# Mutating a helical minibinder against an AAA family ATPase

A tryptophan on one of the target's helices is the landmark of this site, offering a broad aromatic face for binder side chains to lie against. The target is an AAA family ATPase from Pseudactinotalea, possibly a single domain of it, and the binder has 78 residues. Every structure and binding outcome here is computed, and none is measured.

Target sequence: MQMRYVLGAPGVGKSTVLPLLTERLPGWVVLDWDWLMPAAMGLAGRPVREHQELWQPYAELVRSVLSGLGSVPVLLATVCTPQELDPGQGWPTGEWLLLDCDDEERVRRLSSRGGPEAGVLAALADAAEYRALGLPCIDTGRRDVAEVLDAVAVWARPQTMPADRA

Starting binder: MFFKKHGLDDIEKLLKEAPDSWEEFFKLIALKIQRKMVFFKDKYEKDGDEETKKKLEELEEAYKDLMEDKEYWKKIFN

A model of the two together, with the target as the first chain:
Amino acid sequence: MQMRYVLGAPGVGKSTVLPLLTERLPGWVVLDWDWLMPAAMGLAGRPVREHQELWQPYAELVRSVLSGLGSVPVLLATVCTPQELDPGQGWPTGEWLLLDCDDEERVRRLSSRGGPEAGVLAALADAAEYRALGLPCIDTGRRDVAEVLDAVAVWARPQTMPADRA
Amino acid sequence: MFFKKHGLDDIEKLLKEAPDSWEEFFKLIALKIQRKMVFFKDKYEKDGDEETKKKLEELEEAYKDLMEDKEYWKKIFN
Repeated sequence: MQMRYVLGAPGVGKSTVLPLLTERLPGWVVLDWDWLMPAAMGLAGRPVREHQELWQPYAELVRSVLSGLGSVPVLLATVCTPQELDPGQGWPTGEWLLLDCDDEERVRRLSSRGGPEAGVLAALADAAEYRALGLPCIDTGRRDVAEVLDAVAVWARPQTMPADRA
Repeated sequence: MFFKKHGLDDIEKLLKEAPDSWEEFFKLIALKIQRKMVFFKDKYEKDGDEETKKKLEELEEAYKDLMEDKEYWKKIFN
């Protein structure tokens, strides 16, 4: 399995980029960690984020989806770090990318969506943690959406050998 | 103590400027640390790795520091 993990704290633009990535990555499955949350809430009868007994089962549900995809190339957007999605725990081995933007831009984006201040400040804390991981990084504050999509797609695919480039 | 240890001094300053948000902020950070502890407890049960145990101890200390800071903020805003 070709596996790619994209990490990004809230406000980095993942929700804008992910739906558009399928056009740049034909034949890839593009997933978001959070996409199963509404269905999981319906099955469990309560929200996953507020009920700690559901946190590990939810992670296992996501991992089960990945194991069912066989050899299809996958890009998973997540807020879980490489240490949390360790291959030794059954997660596919893959490459990791950080999407990031500076704190001022993140505050601007999250505040324009009407997010509560506590959530904005918590997202800044998430971003600070992720920057410390030393992952390859694409800055989304200095690129438009098309530039971000192109950079992510180039990172996800193996680079073509020089003889194939004109 | 939590903010300084984790390099979040700038966020602490912003939080002091948003006094109606501090309880929810501490709740959100506590949930994040608790989620990590759940994941690393499960990992340690499966691998028995000393690096996993060390990470779990760091998370437990971070949670303790966060709760101590929360009590301090409770005093200054109540």

The binder's helix 3 surrounds that tryptophan, target W55, with L31, Q34, R35, V38 and F39. Its K32, R35, K36, K43 and K46 form salt bridges with the target's acidic side chains. The start of helix 3 joins helix 2 in covering a largely nonpolar target helix, from E117 to A125. Each trial mutates the working design, meaning the best binder so far.

## Trial 1: A18K, S21A and K43L

With A18K, S21A and K43L, the binder is predicted to bind far less strongly. Positions 18 and 21 keep their target neighbours, but L43 retains only target Q89, since leucine cannot replace lysine's salt bridge to target D86. Binder V38 also leaves target W55, and binder D42 leaves target Q56. Any of these losses could contribute.

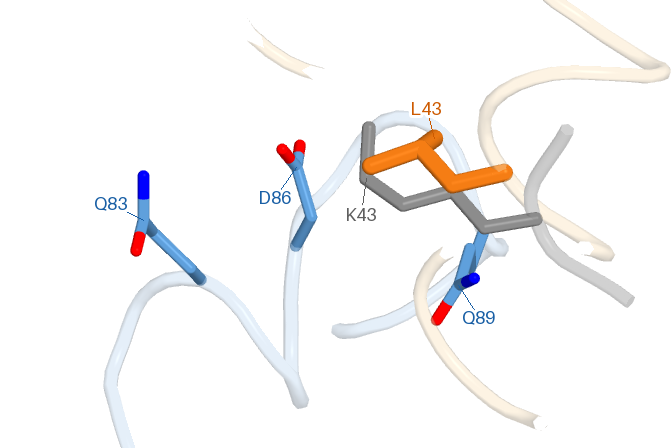
K43L beside target Q83, D86 and Q89, with the old side chain gray, the new one orange and target residues blue. Each close-up shows one of several predicted models, with close polar atoms joined by dashes; the description keeps to bonds found in a majority of the models.

## Trial 2: F25Y, L28F and K43L

The F25Y, L28F and K43L variant performs far worse in prediction than the working design. Binder F25 and L28 originally meet over target A122, where an added hydroxyl or a larger ring might crowd the fit. The variant has no reliable placement, so this remains a guess.

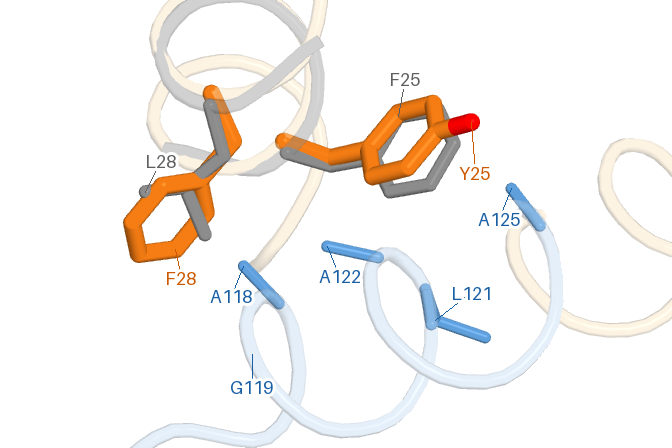
L28F and F25Y beside target A118, G119, L121, A122 and A125.

## Trial 3: E24K and K55Q

Together, E24K and K55Q seem to hurt predicted binding badly. Beforehand, binder E24 rests on target A118 and binder K55 grazes target Q83. Those modest contacts do not explain the drop, and the new ones are uncertain.

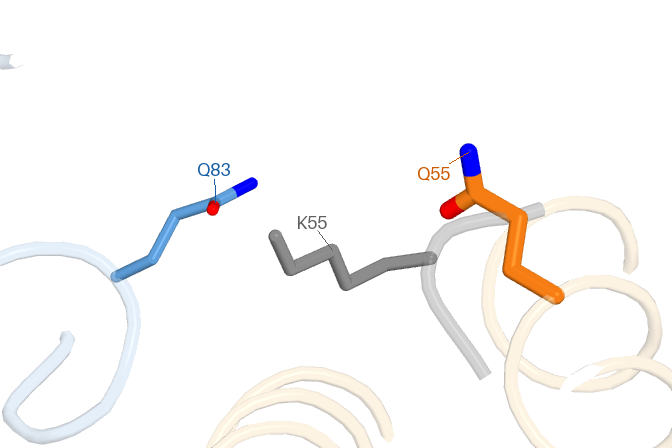
K55Q near target Q83, with the variant overlaid on the earlier design's pose.

## Trial 4: F25Y and K32R

Predicted affinity after F25Y and K32R stands far below that of the working design. Arginine preserves the salt bridges to target D126 and E129. Tyrosine keeps target L121 but trades A122 for A118. Its hydroxyl may suit this nonpolar patch poorly, although the two mutations cannot be separated.

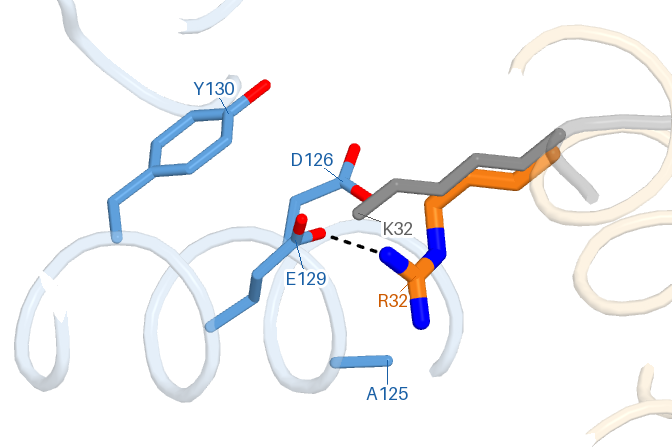
K32R beside target A125, D126, E129 and Y130.

## Trial 5: E24L and D42S

If the binder takes E24L and D42S, it is expected to bind far less strongly. Serine may be too short to keep D42's hydrogen bond to target Q56, while leucine removes a charge beside target A118. Without a dependable model of the complex, neither effect can be checked.

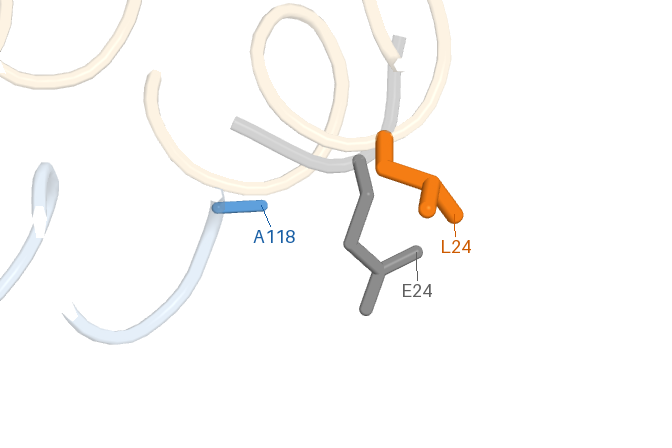
E24L near target A118, with the variant overlaid on the earlier design's pose.

## Trial 6: L14K and D42H

Against the target, the L14K and D42H variant is predicted to perform better than the working design. Histidine keeps the hydrogen bond to target Q56 while removing a negative charge near target E60, plausibly relieving repulsion. Lysine still lies against target L121, as its long hydrocarbon stem allows. Neither mutation earns sole credit, and both carry forward.

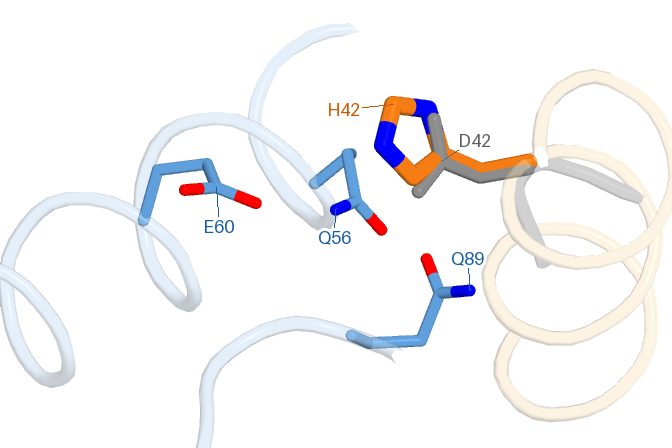
D42H beside target Q56, E60 and Q89.

## Trial 7: I11Y and F40L

I11Y with F40L appears to weaken modelled binding sharply. Tyrosine gains a hydrogen bond to target D103 but loses A125, and leucine keeps target Q83 but loses E84. Binder A18 also slips off target E117. The new hydrogen bond may not repay the lost packing.

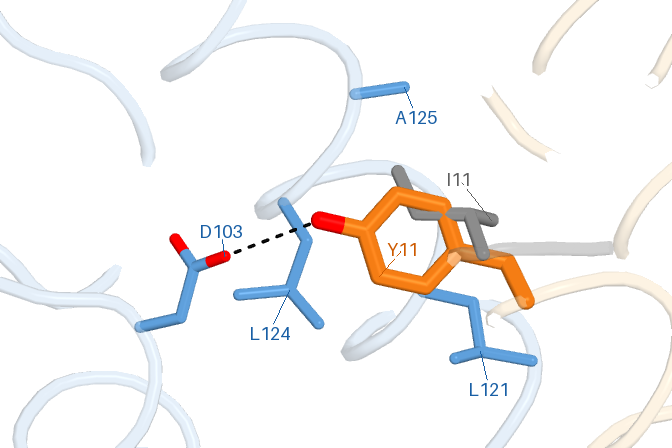
I11Y beside target D103, L121, L124 and A125.

## Trial 8: F25Y, K43A and K46R

After F25Y, K43A and K46R, computed affinity falls below that of the working design. Tyrosine adds contact with target A118, but alanine gives up the salt bridge to target D86. Binder K46 by now only brushes target Q89; arginine hydrogen-bonds to that residue's backbone but approaches the positive target R63. Poorer charge pairing, with lost packing on target A122 and D126, may outweigh the gains.

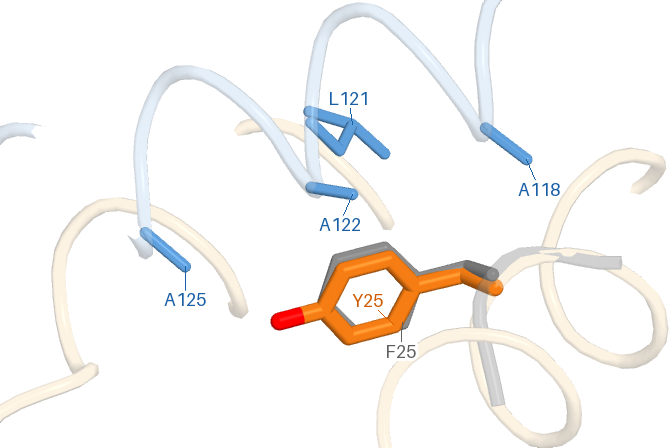
F25Y beside target A118, L121, A122 and A125.

## Trial 9: K46M and K55M

Given K46M and K55M, the binder is predicted to bind less strongly. Position 46 still only skims target Q89, while M55 settles more fully against target Q83. The contacts leave the decline unexplained, though removing positive charges could weaken attraction to this acidic site.

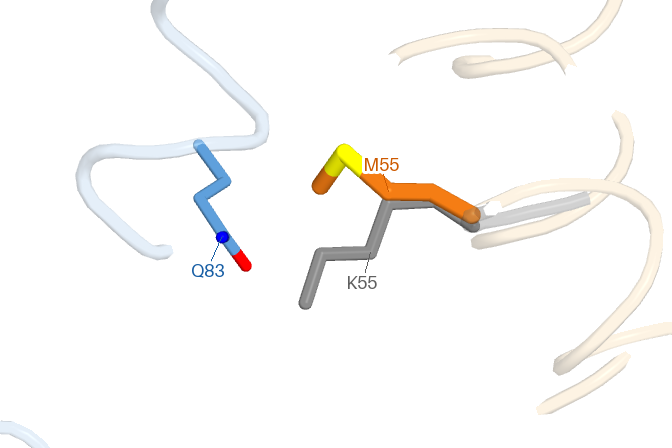
K55M beside target Q83.

## Trial 10: L8M, S21R and K32R

The L8M, S21R and K32R variant fares far worse in prediction than the working design. R32 again keeps its salt bridges, but M8 hardly reaches target A125, and R21 only grazes target E117 and A118. Binder I29 also loses target A122. The longer side chains may loosen the fit along this target helix.

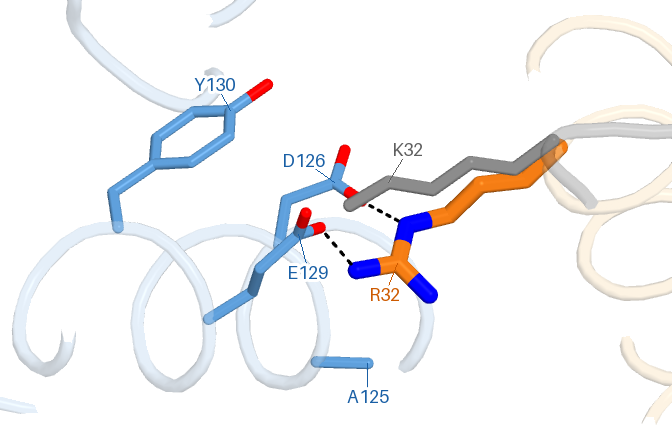
K32R beside target A125, D126, E129 and Y130.

## Trial 11: I11V and A18L

I11V and A18L together seem to matter little for predicted binding. The smaller valine keeps target L124 and releases A125, while leucine stays against target E117. Binder R35 loses its salt bridge to target E84. These effects may be small or may cancel, and the working design stays unchanged.

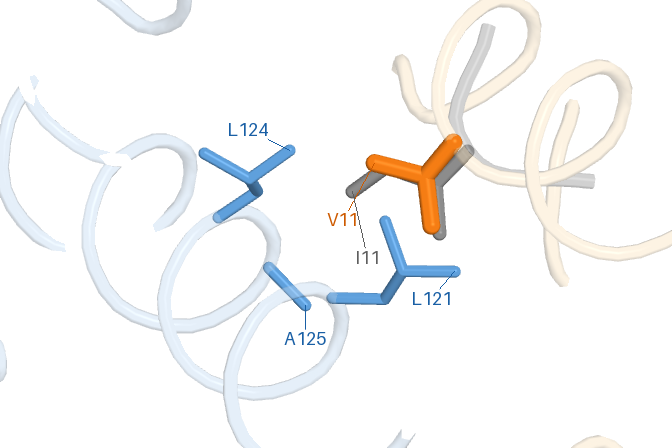
I11V beside target L121, L124 and A125.

## Trial 12: K14L and S21A

Modelled affinity after K14L and S21A sits below that of the working design. The restored leucine touches target L121 as lysine does, and alanine adds target E117 to its contact with A118, so lost packing is no explanation. The charge of K14 or the hydroxyl of S21 may be useful.

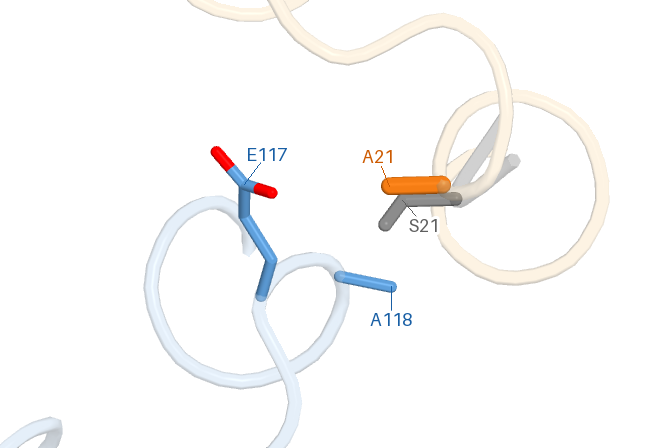
S21A beside target E117 and A118.

## Trial 13: I11V, L56I and N78G

With I11V, L56I and N78G, the binder is expected to bind more strongly. Valine again keeps only target L124, which binder K14 now also reaches. Positions 56 and 78 have no persistent target contact before or after, so any effect there is presumably indirect. The contacts do not single out a cause, and all three mutations join the working design.

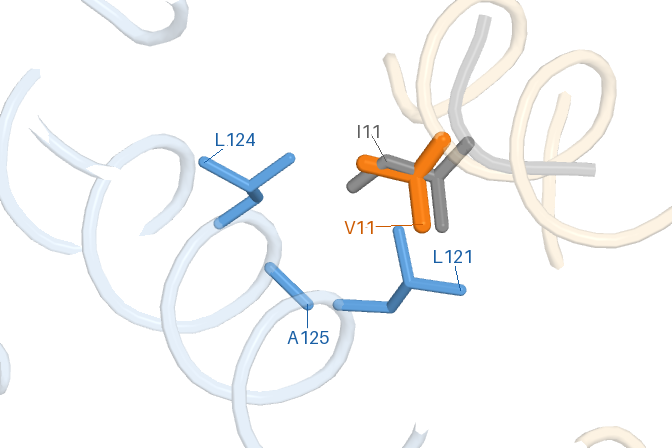
I11V beside target L121, L124 and A125.

## Trial 14: A18K, K46N and K55R

The A18K, K46N and K55R variant is predicted to perform far worse than the working design. Binder A18 sits in a loop against target E117, while K46 and K55 lie at the interface's edge. A lysine near that glutamate looks attractive, but no trustworthy complex emerges to show a salt bridge.

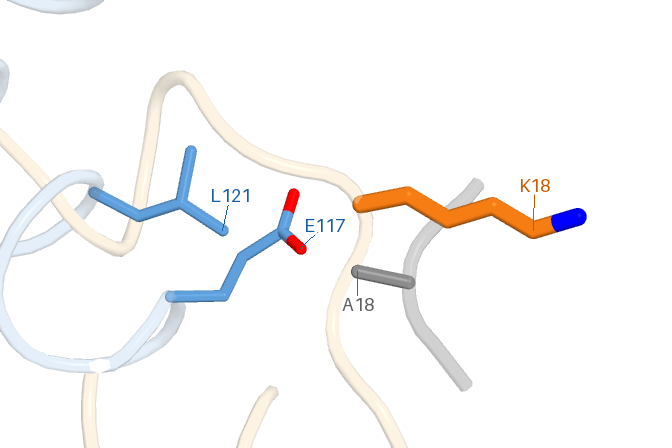
A18K near target E117 and L121, with the variant overlaid on the earlier design's pose.

## Trial 15: A18K, K55R and W73F

A18K, K55R and W73F seem to damage predicted binding severely. Binder W73, in helix 4, has no lasting target contact, though shrinking it could disturb the binder's own fold. The variant cannot be placed reliably, and it shares two suspects with the previous trial.

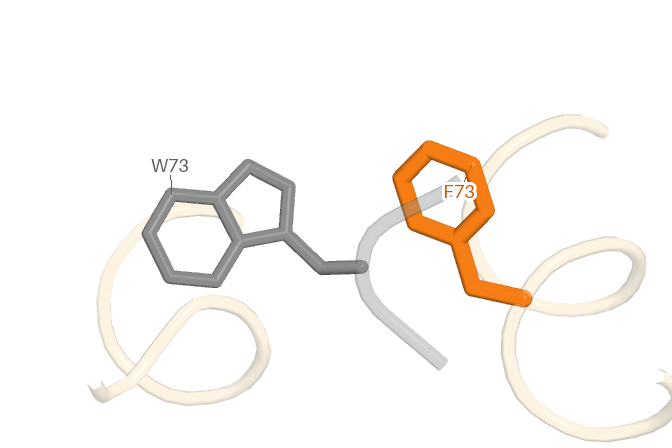
W73F, with the variant overlaid on the earlier design's pose and no target residue close enough to draw.

## Trial 16: A18K and W22S

Computed affinity after A18K and W22S lies far below that of the working design. Binder W22 makes no steady contact with the target but may support the fold, and the variant's binding arrangement is uncertain. Every variant containing A18K drops sharply, which casts suspicion on it without isolating it.

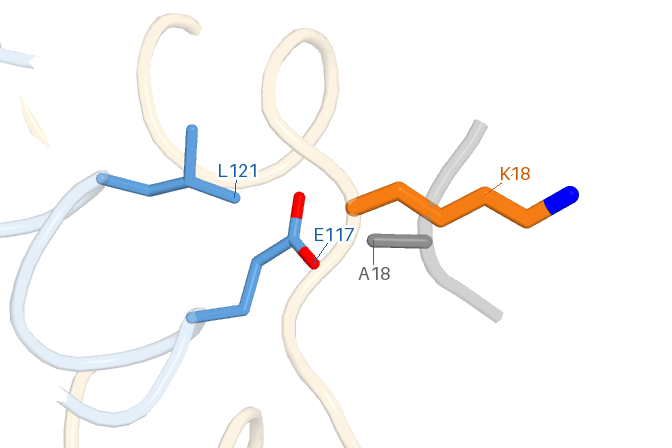
A18K near target E117 and L121, with the variant overlaid on the earlier design's pose.

## Trial 17: K27Y and K55R

If the binder takes K27Y and K55R, it is predicted to bind far less strongly. Binder K27 has no regular target partner, and K55 only brushes target Q83. With the new geometry unresolved, contacts cannot explain the result. Arginine keeps the charge at position 55, yet it accompanies a large drop each time it appears.

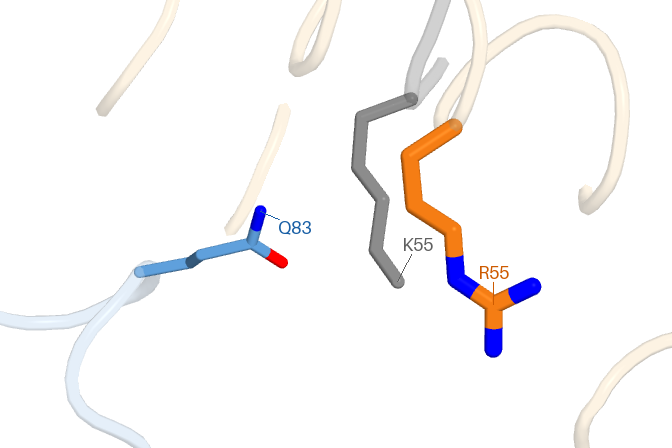
K55R near target Q83, with the variant overlaid on the earlier design's pose.

## The design with I11V, L14K, D42H, L56I and N78G

The best design overall comes from trial 13 and includes the mutations of trial 6. It is predicted to bind better than the starting binder, with a confidently modelled interface.

Final binder: MFFKKHGLDDVEKKLKEAPDSWEEFFKLIALKIQRKMVFFKHKYEKDGDEETKKKIEELEEAYKDLMEDKEYWKKIFG

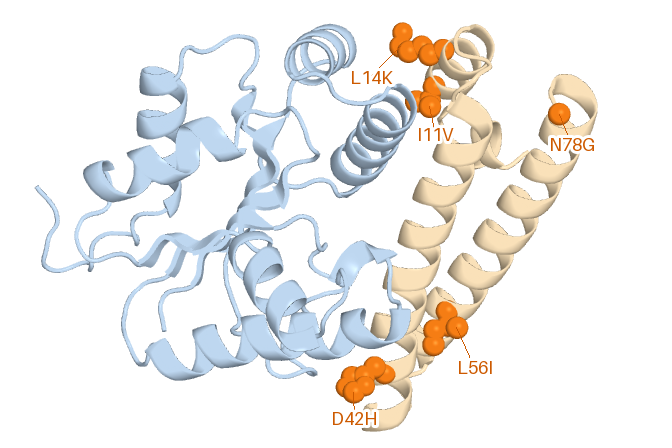
The whole final complex, with the target pale blue, the binder pale orange and side chains that differ from the start as orange spheres.

## What this target wants from a binder

The predictions favor a helix that covers target W55 with nonpolar L31, V38 and F39, helped by the long side chains of Q34 and R35. They also favor positive residues facing the target's acids: binder K32 pairs with target D126 and E129, R35 with target E84, K36 with target E84 and E129, and K43 with target D86. Position 42 appears suited to a side chain that hydrogen-bonds to target Q56 without bringing negative charge near target E60.

Along the target helix from E117 to A125, the favored design packs closely through nonpolar L8, V11, L15, F25, L28 and I29, with small A18 and S21 and charged K14 and E24 alongside. Several interface positions, including all those around target W55, are never mutated, so their roles rest on modelled contacts alone.

The predictions disfavor variants that remove K43, replace S21 or E24, put tyrosine at 11 or 25, or carry A18K or K32R. Variants that replace K55 also fare worse, despite its slight contact. Because every trial combines mutations, these are patterns to be wary of, with no single mutation established as the cause.